The target is an Aip3p/Bud6 N-terminal domain-containing protein from Agaricales, possibly a single domain of it: MFVYTQRVPGDVPTAVHALLLSTKQLQESLRLWSINQATETQVSDVYVQIGTQFNTTIHAFAYHKIDLSDIHSIPTDLRTVLEQCLAEDPSPQALALYMPEVRRVLYKLLKGLQAKQDAWKAVGGIRPMMPSESR

The starting binder is a nanobody (VHH): QWQLVESGGGLVQAGGSLRLSCTASGFTISGFAMGWYRQTAGNEREWVAFIFSSGSTVYADSVKGRFTISRDNAKNTVYLQMNSLKPEDTAVYYCAAFGSVNGVKRRYWGQGTPVTVSS

Computed backbone of the complex, before any changes:
Amino acid sequence: MFVYTQRVPGDVPTAVHALLLSTKQLQESLRLWSINQATETQVSDVYVQIGTQFNTTIHAFAYHKIDLSDIHSIPTDLRTVLEQCLAEDPSPQALALYMPEVRRVLYKLLKGLQAKQDAWKAVGGIRPMMPSESR
Amino acid sequence: QWQLVESGGGLVQAGGSLRLSCTASGFTISGFAMGWYRQTAGNEREWVAFIFSSGSTVYADSVKGRFTISRDNAKNTVYLQMNSLKPEDTAVYYCAAFGSVNGVKRRYWGQGTPVTVSS
């Protein structure tokens, strides 16, 4: 028996949603780290997931010939601030110091993605028909 | 060998100003978050001001509007300009650096510079 999961090419809304969800997971993993309920490795695993979702998002927009080079530095910027944060001993104080900087980087990502979704809509992009919606 | 050296501390009257400096050797601060902490006798160190490698800054509520942190990566130095000083600002002030070198976590501390604010 085979269960087919089909990815619609150029599915920008799905890719952007998955990426933004993983950034929320990163912030929660940092909060848990600050109270010793998550390890540095668990935080790093979510960062790796963000990198994967960022690549998927690049490919989804590239399908529509929309370039993300203006926010290409986001994964590197995020890694830098995470390395600074995780050099601290876990504590609520460390979280309070570093979370605003993490959010600043993530806000740049959000704003860049919004601009690209606007460009996608302007070239006639529409929510792709999902396999479950088609007949 | 790495080192962080604070300077600029001393005795000052309430309402006065001091500028603290922290110069790093043995590593470059450009990739590090840099911060100032202070400690009074019998208490834990508390953070005062932070400046990230990006240049973004964060201040403790007790010093916001009075203290300014800045960095000069070319001189490998971080500064804390302290204005409108109060007796409750009396403490030993420590410079700290937090970051990574070749994937290895690094945290560096200075030996501290005492600041006394008299009424």

The site is mostly helical and rich in acidic residues. At the start, the binder's Trp47, Phe50 and Phe52 cover a hydrophobic patch formed by target Leu97 and Tyr98. Its CDR2 serines hydrogen-bond to target Gln84, Glu101 and Arg104, while Lys105 and Arg107 in CDR3 form salt bridges with target Glu40 and Asp89, respectively.

Numbering is sequential along each chain and follows no antibody scheme. All structures and binding effects here come from a computer model, with nothing measured in the laboratory.

## Trial 1: Position 100

Q: What does the CDR3 mutation S100R do to the starting binder?

A: Computed binding goes down. Ser100 rests against target Glu83, so arginine might seem a natural partner, but the model cannot place the variant reliably. With no trustworthy new contacts, the cause stays open. Ser100 is retained.

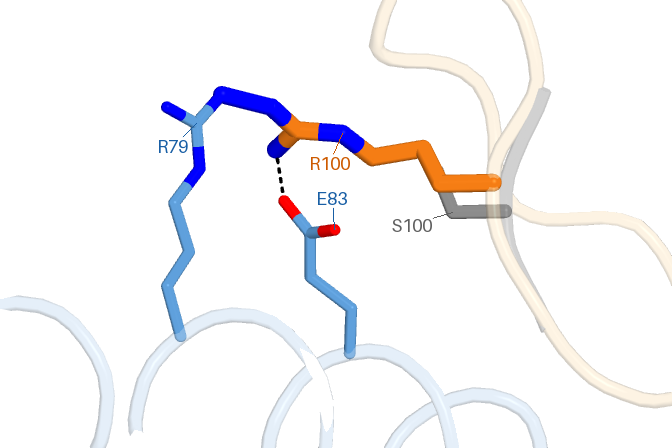
S100R is shown with the old side chain in gray, the new one in orange, and target Arg79 and Glu83 in blue. Only one of the repeated predictions is pictured each time, with dashes for its possible hydrogen bonds; the text follows the consensus of the predictions, so the two can differ.

## Trial 2: Three lysines

Q: How does the binder respond to F50K in CDR2 with F98K and R106K in CDR3?

A: The combination is predicted to boost binding. Position 50 trades packing against target Leu97 and Tyr98 for a salt bridge with Glu88. Lys98 touches that same glutamate, as Phe98 does, and adds its own salt bridge. Position 106 only grazes target Ala87 either way. Backbone hydrogen bonding to target Gln84 also shifts from binder Gly31 to Ala33 and Ser53.

Matching Glu88's negative charge is a plausible source of the gain, though no mutation is isolated. This becomes the best design so far.

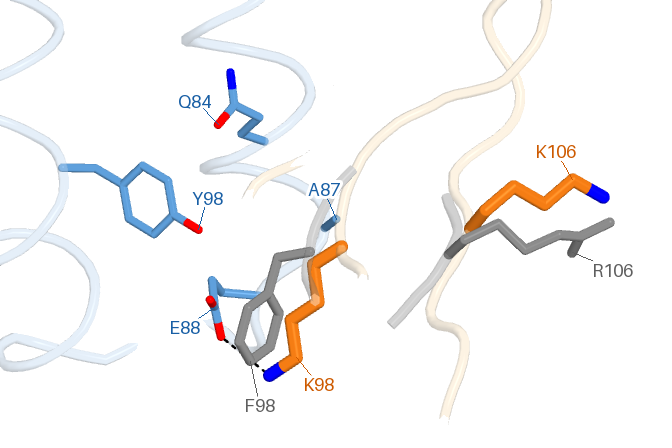
F98K and R106K appear with target Gln84, Ala87, Glu88 and Tyr98.

## Trial 3: Methionine in CDR3

Q: What happens when S100M is added?

A: Computed binding goes up. Methionine keeps serine's contact with target Glu83 and also reaches Leu86. Its long, flexible, nonpolar side chain probably covers hydrophobic surface that serine leaves exposed. Met100 joins the best design so far.

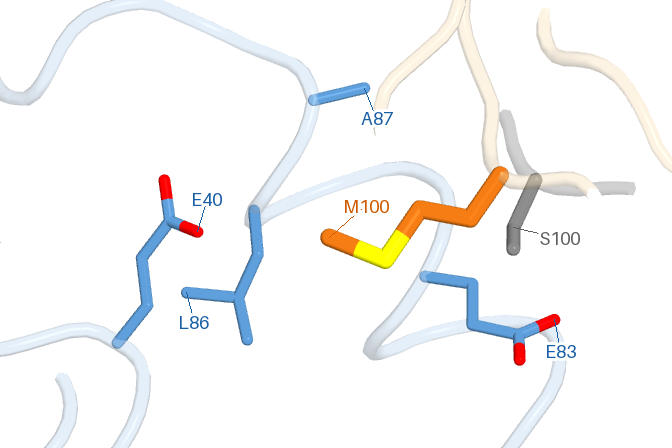
S100M is drawn among target Glu40, Glu83, Leu86 and Ala87.

## Trial 4: Position 107

Q: What is the effect of R107N in CDR3?

A: This variant is less likely to bind, by the model. Asparagine preserves the hydrogen bond to the backbone of target Ala87 but, being neutral, loses arginine's salt bridge with Asp89. That loss seems to outweigh a new contact between binder Lys50 and target Tyr98. The mutation is set aside.

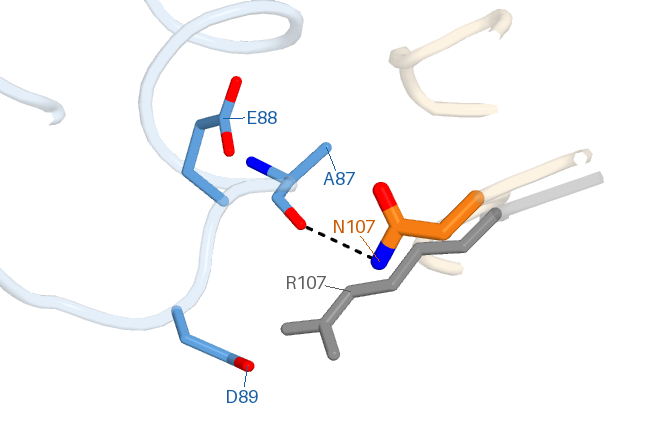
R107N sits beside target Ala87, Glu88 and Asp89.

## Trial 5: Positions 50, 98 and 100

Q: What follows from restoring two phenylalanines, K50F and K98F, together with M100R?

A: Computed binding goes down sharply. Phe50 lies against target Leu97 and Tyr98, and Phe98 against Ala87 and Glu88, but neither can offset Glu88's charge. Arg100 gains a salt bridge with target Glu40 while losing Leu86, and backbone bonding to target Gln84 reverts to binder Gly31. Leaving Glu88 unpaired may be an important part of the cost. None of these mutations is kept.

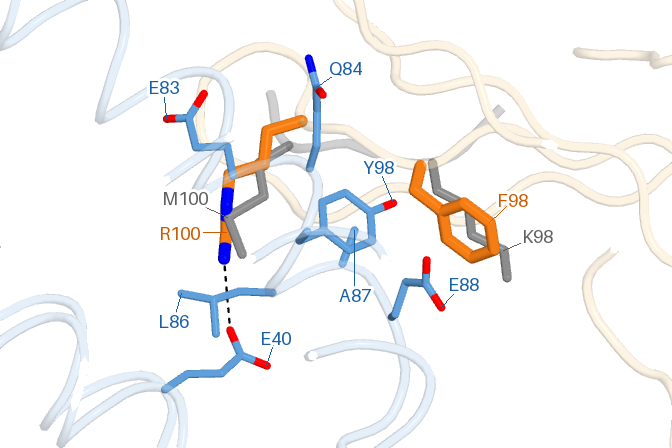
K98F and M100R are shown with target residues including Glu40, Glu83, Leu86 and Glu88.

## Trial 6: Three neighbors in CDR2

Q: How do F52W, S53T and S54I fare together?

A: They are predicted to diminish binding greatly. Beforehand, Phe52 nestles against target Leu97, Tyr98 and Glu101, while Ser53 and Ser54 hydrogen-bond to target Gln84 and Glu101. Every replacement is bulkier, so crowding is possible, but the model gives no dependable complex to confirm it. The best design so far stands.

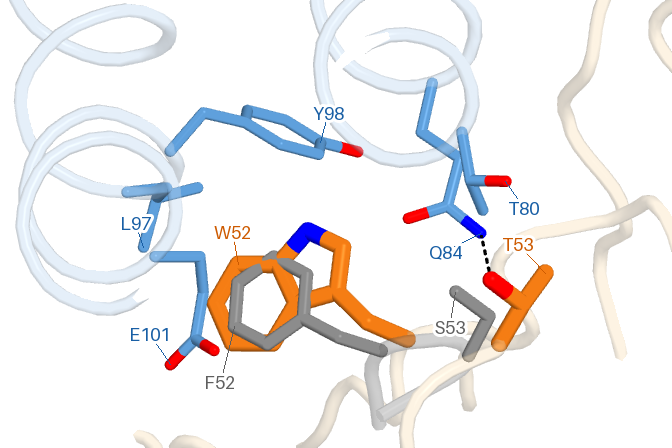
F52W and S53T appear near target Thr80, Gln84, Leu97, Tyr98 and Glu101.

## Trial 7: Positions 52, 105 and 107

Q: What comes of combining F52M, K105L and R107Y?

A: By the model, the variant is far less likely to bind, and its position on the target is uncertain. The mutations remove the ring that meets target Tyr98 and the positive charges paired with target Glu40 and Asp89. Losing those charges could be costly at an acidic site, although the three effects cannot be separated. All three are dropped.

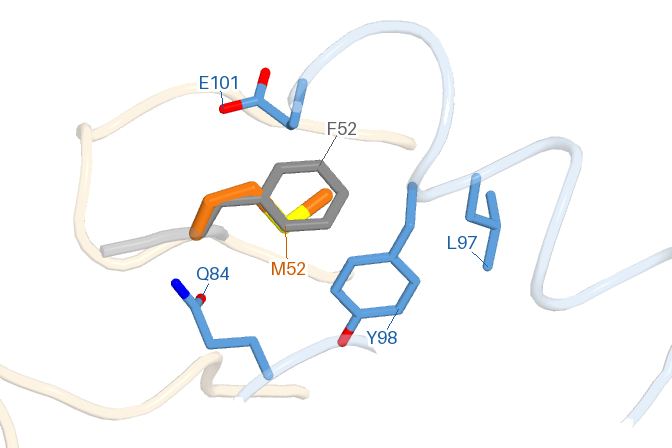
F52M is laid onto the earlier design's pose, with target Gln84, Leu97, Tyr98 and Glu101.

## Trial 8: One mutation in each CDR

Q: What do A33Y, S53A and R107V do?

A: Computed binding falls steeply, and no convincing arrangement emerges. Binder Ala33 fits against target Gln84 and Tyr98, where tyrosine may be too large. Ala53 lacks the hydroxyl that bonds to Gln84, and Val107 cannot form a salt bridge with target Asp89. Any of these could contribute, and the variant is discarded.

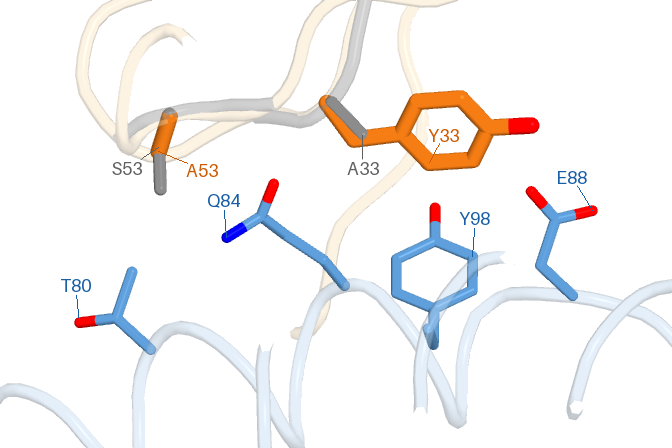
A33Y and S53A are overlaid on the earlier design's pose, beside target Thr80, Gln84, Glu88 and Tyr98.

## Trial 9: Position 54

Q: How does S54A alone affect the design?

A: It is predicted to diminish binding. Ser54 hydrogen-bonds to target Glu101, whereas alanine hardly reaches it. Since only a hydroxyl is removed, the result suggests that this bond to the carboxylate is useful. Ser54 stays.

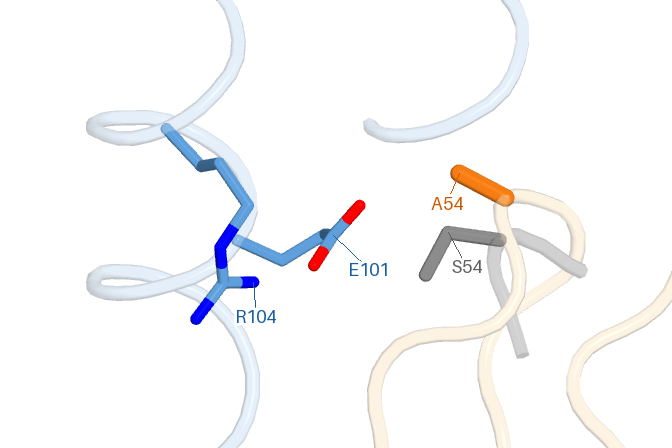
S54A is shown with target Glu101 and Arg104.

## Trial 10: Positions 98, 100 and 106

Q: What is the result of K98F, M100R and K106Q?

A: Computed binding goes down. Phe98 still touches target Glu88 but has no salt bridge, and Arg100 again exchanges contact with target Leu86 for pairing with Glu40. Position 106 remains peripheral, while binder Lys50 gains contact with target Leu97 and Tyr98.

The drop is smaller than in trial 5, which points to a benefit from keeping Lys50, although the two variants also differ at position 106. Nothing is carried forward.

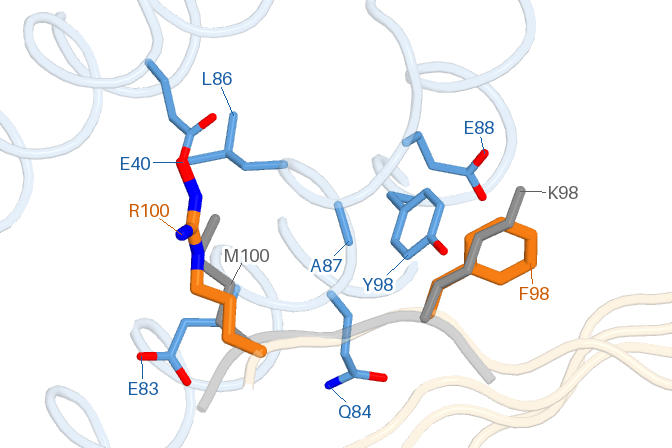
M100R and K98F are drawn with target residues including Glu40, Glu83, Leu86 and Glu88.

## Trial 11: Positions 54, 99 and 107

Q: How does the design do with S54L, G99R and R107L?

A: The model finds it less likely to bind. Leu54 gives up the hydrogen bond to target Glu101 and leans on Asp77 and Val81. Arg99 forms a salt bridge with target Glu83, which glycine only brushes, but Leu107 loses arginine's links to target Ala87 and Asp89.

Binder Met100 gains contacts, while Lys98 stops packing against target Glu88 and Lys105 loses its hydrogen bond to the target's Leu86 backbone. The gains apparently fail to repay the losses, and the set is rejected.

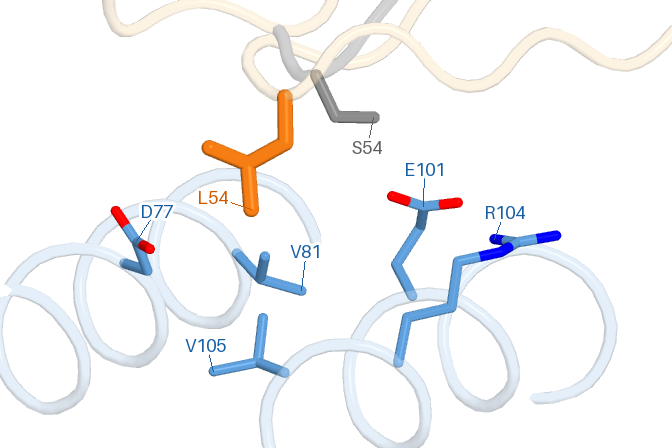
S54L appears among target Asp77, Val81, Glu101, Arg104 and Val105.

## Trial 12: Positions 54, 100 and 107

Q: What happens with S54E, M100V and R107Y?

A: Computed binding drops far below that of the best design so far, which is retained. Without a reliable structure, explanations are tentative. Glu54 may repel target Glu101, Val100 may be too short to reach target Leu86, and Tyr107 offers no positive charge to target Asp89.

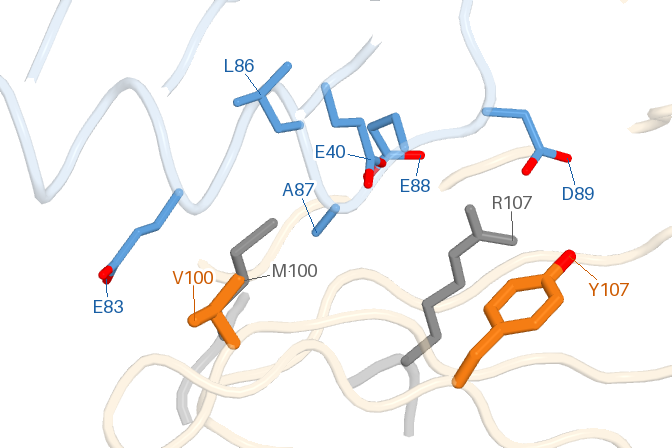
M100V and R107Y are shown with target residues including Glu83, Leu86, Ala87 and Asp89.

## Trial 13: Positions 57, 98 and 107

Q: What does T57I in CDR2 do in combination with K98F and R107N?

A: Together they are predicted to boost binding, giving a new best design so far. Neither threonine nor isoleucine at 57 makes lasting contact with the target. Phe98 loses the salt bridge with target Glu88 but lies against both Ala87 and Glu88. Asn107 keeps the bond to the target's Ala87 backbone and loses Asp89. Binder Lys50 still pairs with Glu88 and now touches target Tyr98, while Lys105 loses its bond to target Leu86.

These contacts do not readily explain the gain. R107N alone lowers computed binding, so its company matters, but neither of the other mutations can be credited individually.

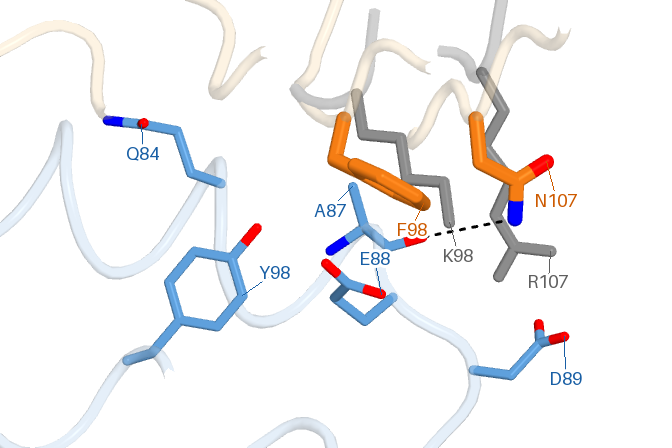
K98F and R107N appear with target Gln84, Ala87, Glu88, Asp89 and Tyr98.

## Trial 14: Positions 33, 99 and 106

Q: How do A33H, G99M and K106I change the picture?

A: They make binding much less likely, by the model, which cannot settle on a placement. Binder Gly99 and Lys106 only skim the target, whereas Ala33 sits closely against target Gln84 and Tyr98. Larger residues at 33 and 99 may crowd the interface or reshape the loops. None is adopted.

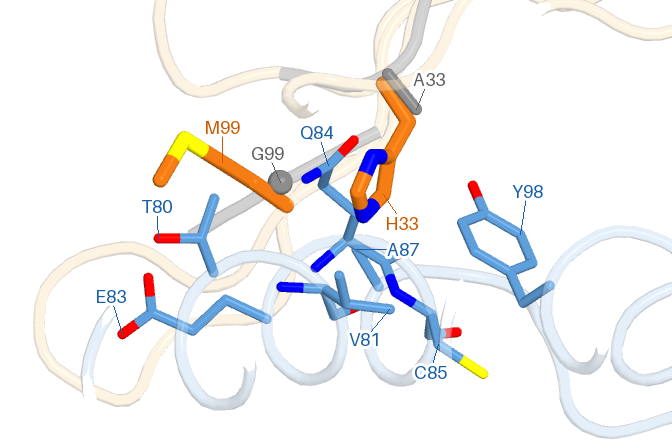
A33H and G99M are superimposed on the earlier design's pose, near target residues including Glu83, Gln84, Ala87 and Tyr98.

## Trial 15: Positions 32, 50 and 53

Q: What is the effect of F32H, K50E and S53M?

A: Computed binding goes down a long way, with no credible bound structure. Glu50 would put a negative charge where lysine pairs with target Glu88, and Met53 lacks serine's hydroxyl for target Gln84. Binder Phe32 has only a glancing contact with Gln84. Repulsion and lost hydrogen bonding are reasonable guesses, and the best design so far is unchanged.

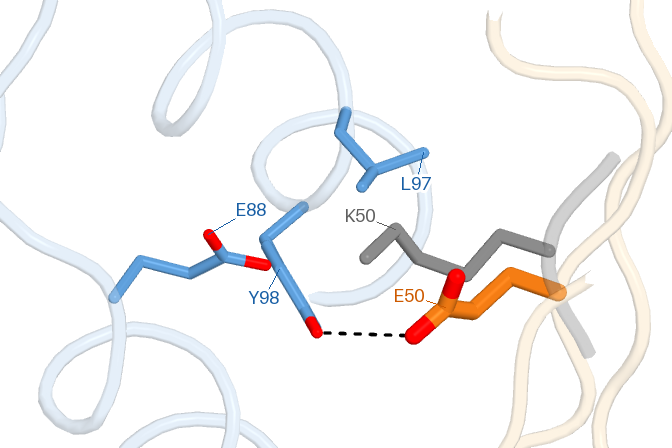
K50E is drawn with target Glu88, Leu97 and Tyr98.

## What this target wants

The best design overall comes from trial 13 and carries F50K, T57I, S100M, R106K and R107N: QWQLVESGGGLVQAGGSLRLSCTASGFTISGFAMGWYRQTAGNEREWVAKIFSSGSIVYADSVKGRFTISRDNAKNTVYLQMNSLKPEDTAVYYCAAFGMVNGVKKNYWGQGTPVTVSS

Its computed binding is far above that of the starting nanobody, and the model is moderately confident in its interface.

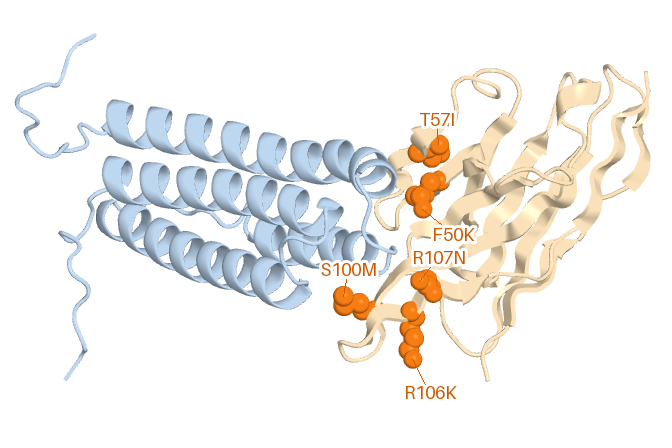
The whole final complex shows the target in pale blue and the binder in pale orange, with side chains that differ from the start as orange spheres.

The predictions favor well-placed positive charge, with binder Lys50 facing target Glu88 and binder Lys105 facing target Glu40. They also favor a flexible, nonpolar Met100 that reaches target Leu86, the only gain isolated to a single mutation. The binder's aromatic Trp47 and Phe52 cover target Leu97 and Tyr98, though neither is tested alone.

Small binder residues complete the interface: Ala33 and Ser53 meet target Gln84, the Ser54 hydroxyl bonds to target Glu101, and Ser56 bonds to target Glu101 and Arg104. Binder positions 98 and 107 appear to depend on context, with phenylalanine and asparagine favored together alongside Lys50 and Ile57.

The predictions argue against arginine at binder position 100, despite the nearby acids, and against removing the hydroxyl at 54. Less directly, because the evidence comes from combined mutations, they discourage bulk at 33 and 53, negative charge at 50 or 54, and stripping the positive charges from 105 and 107 at once.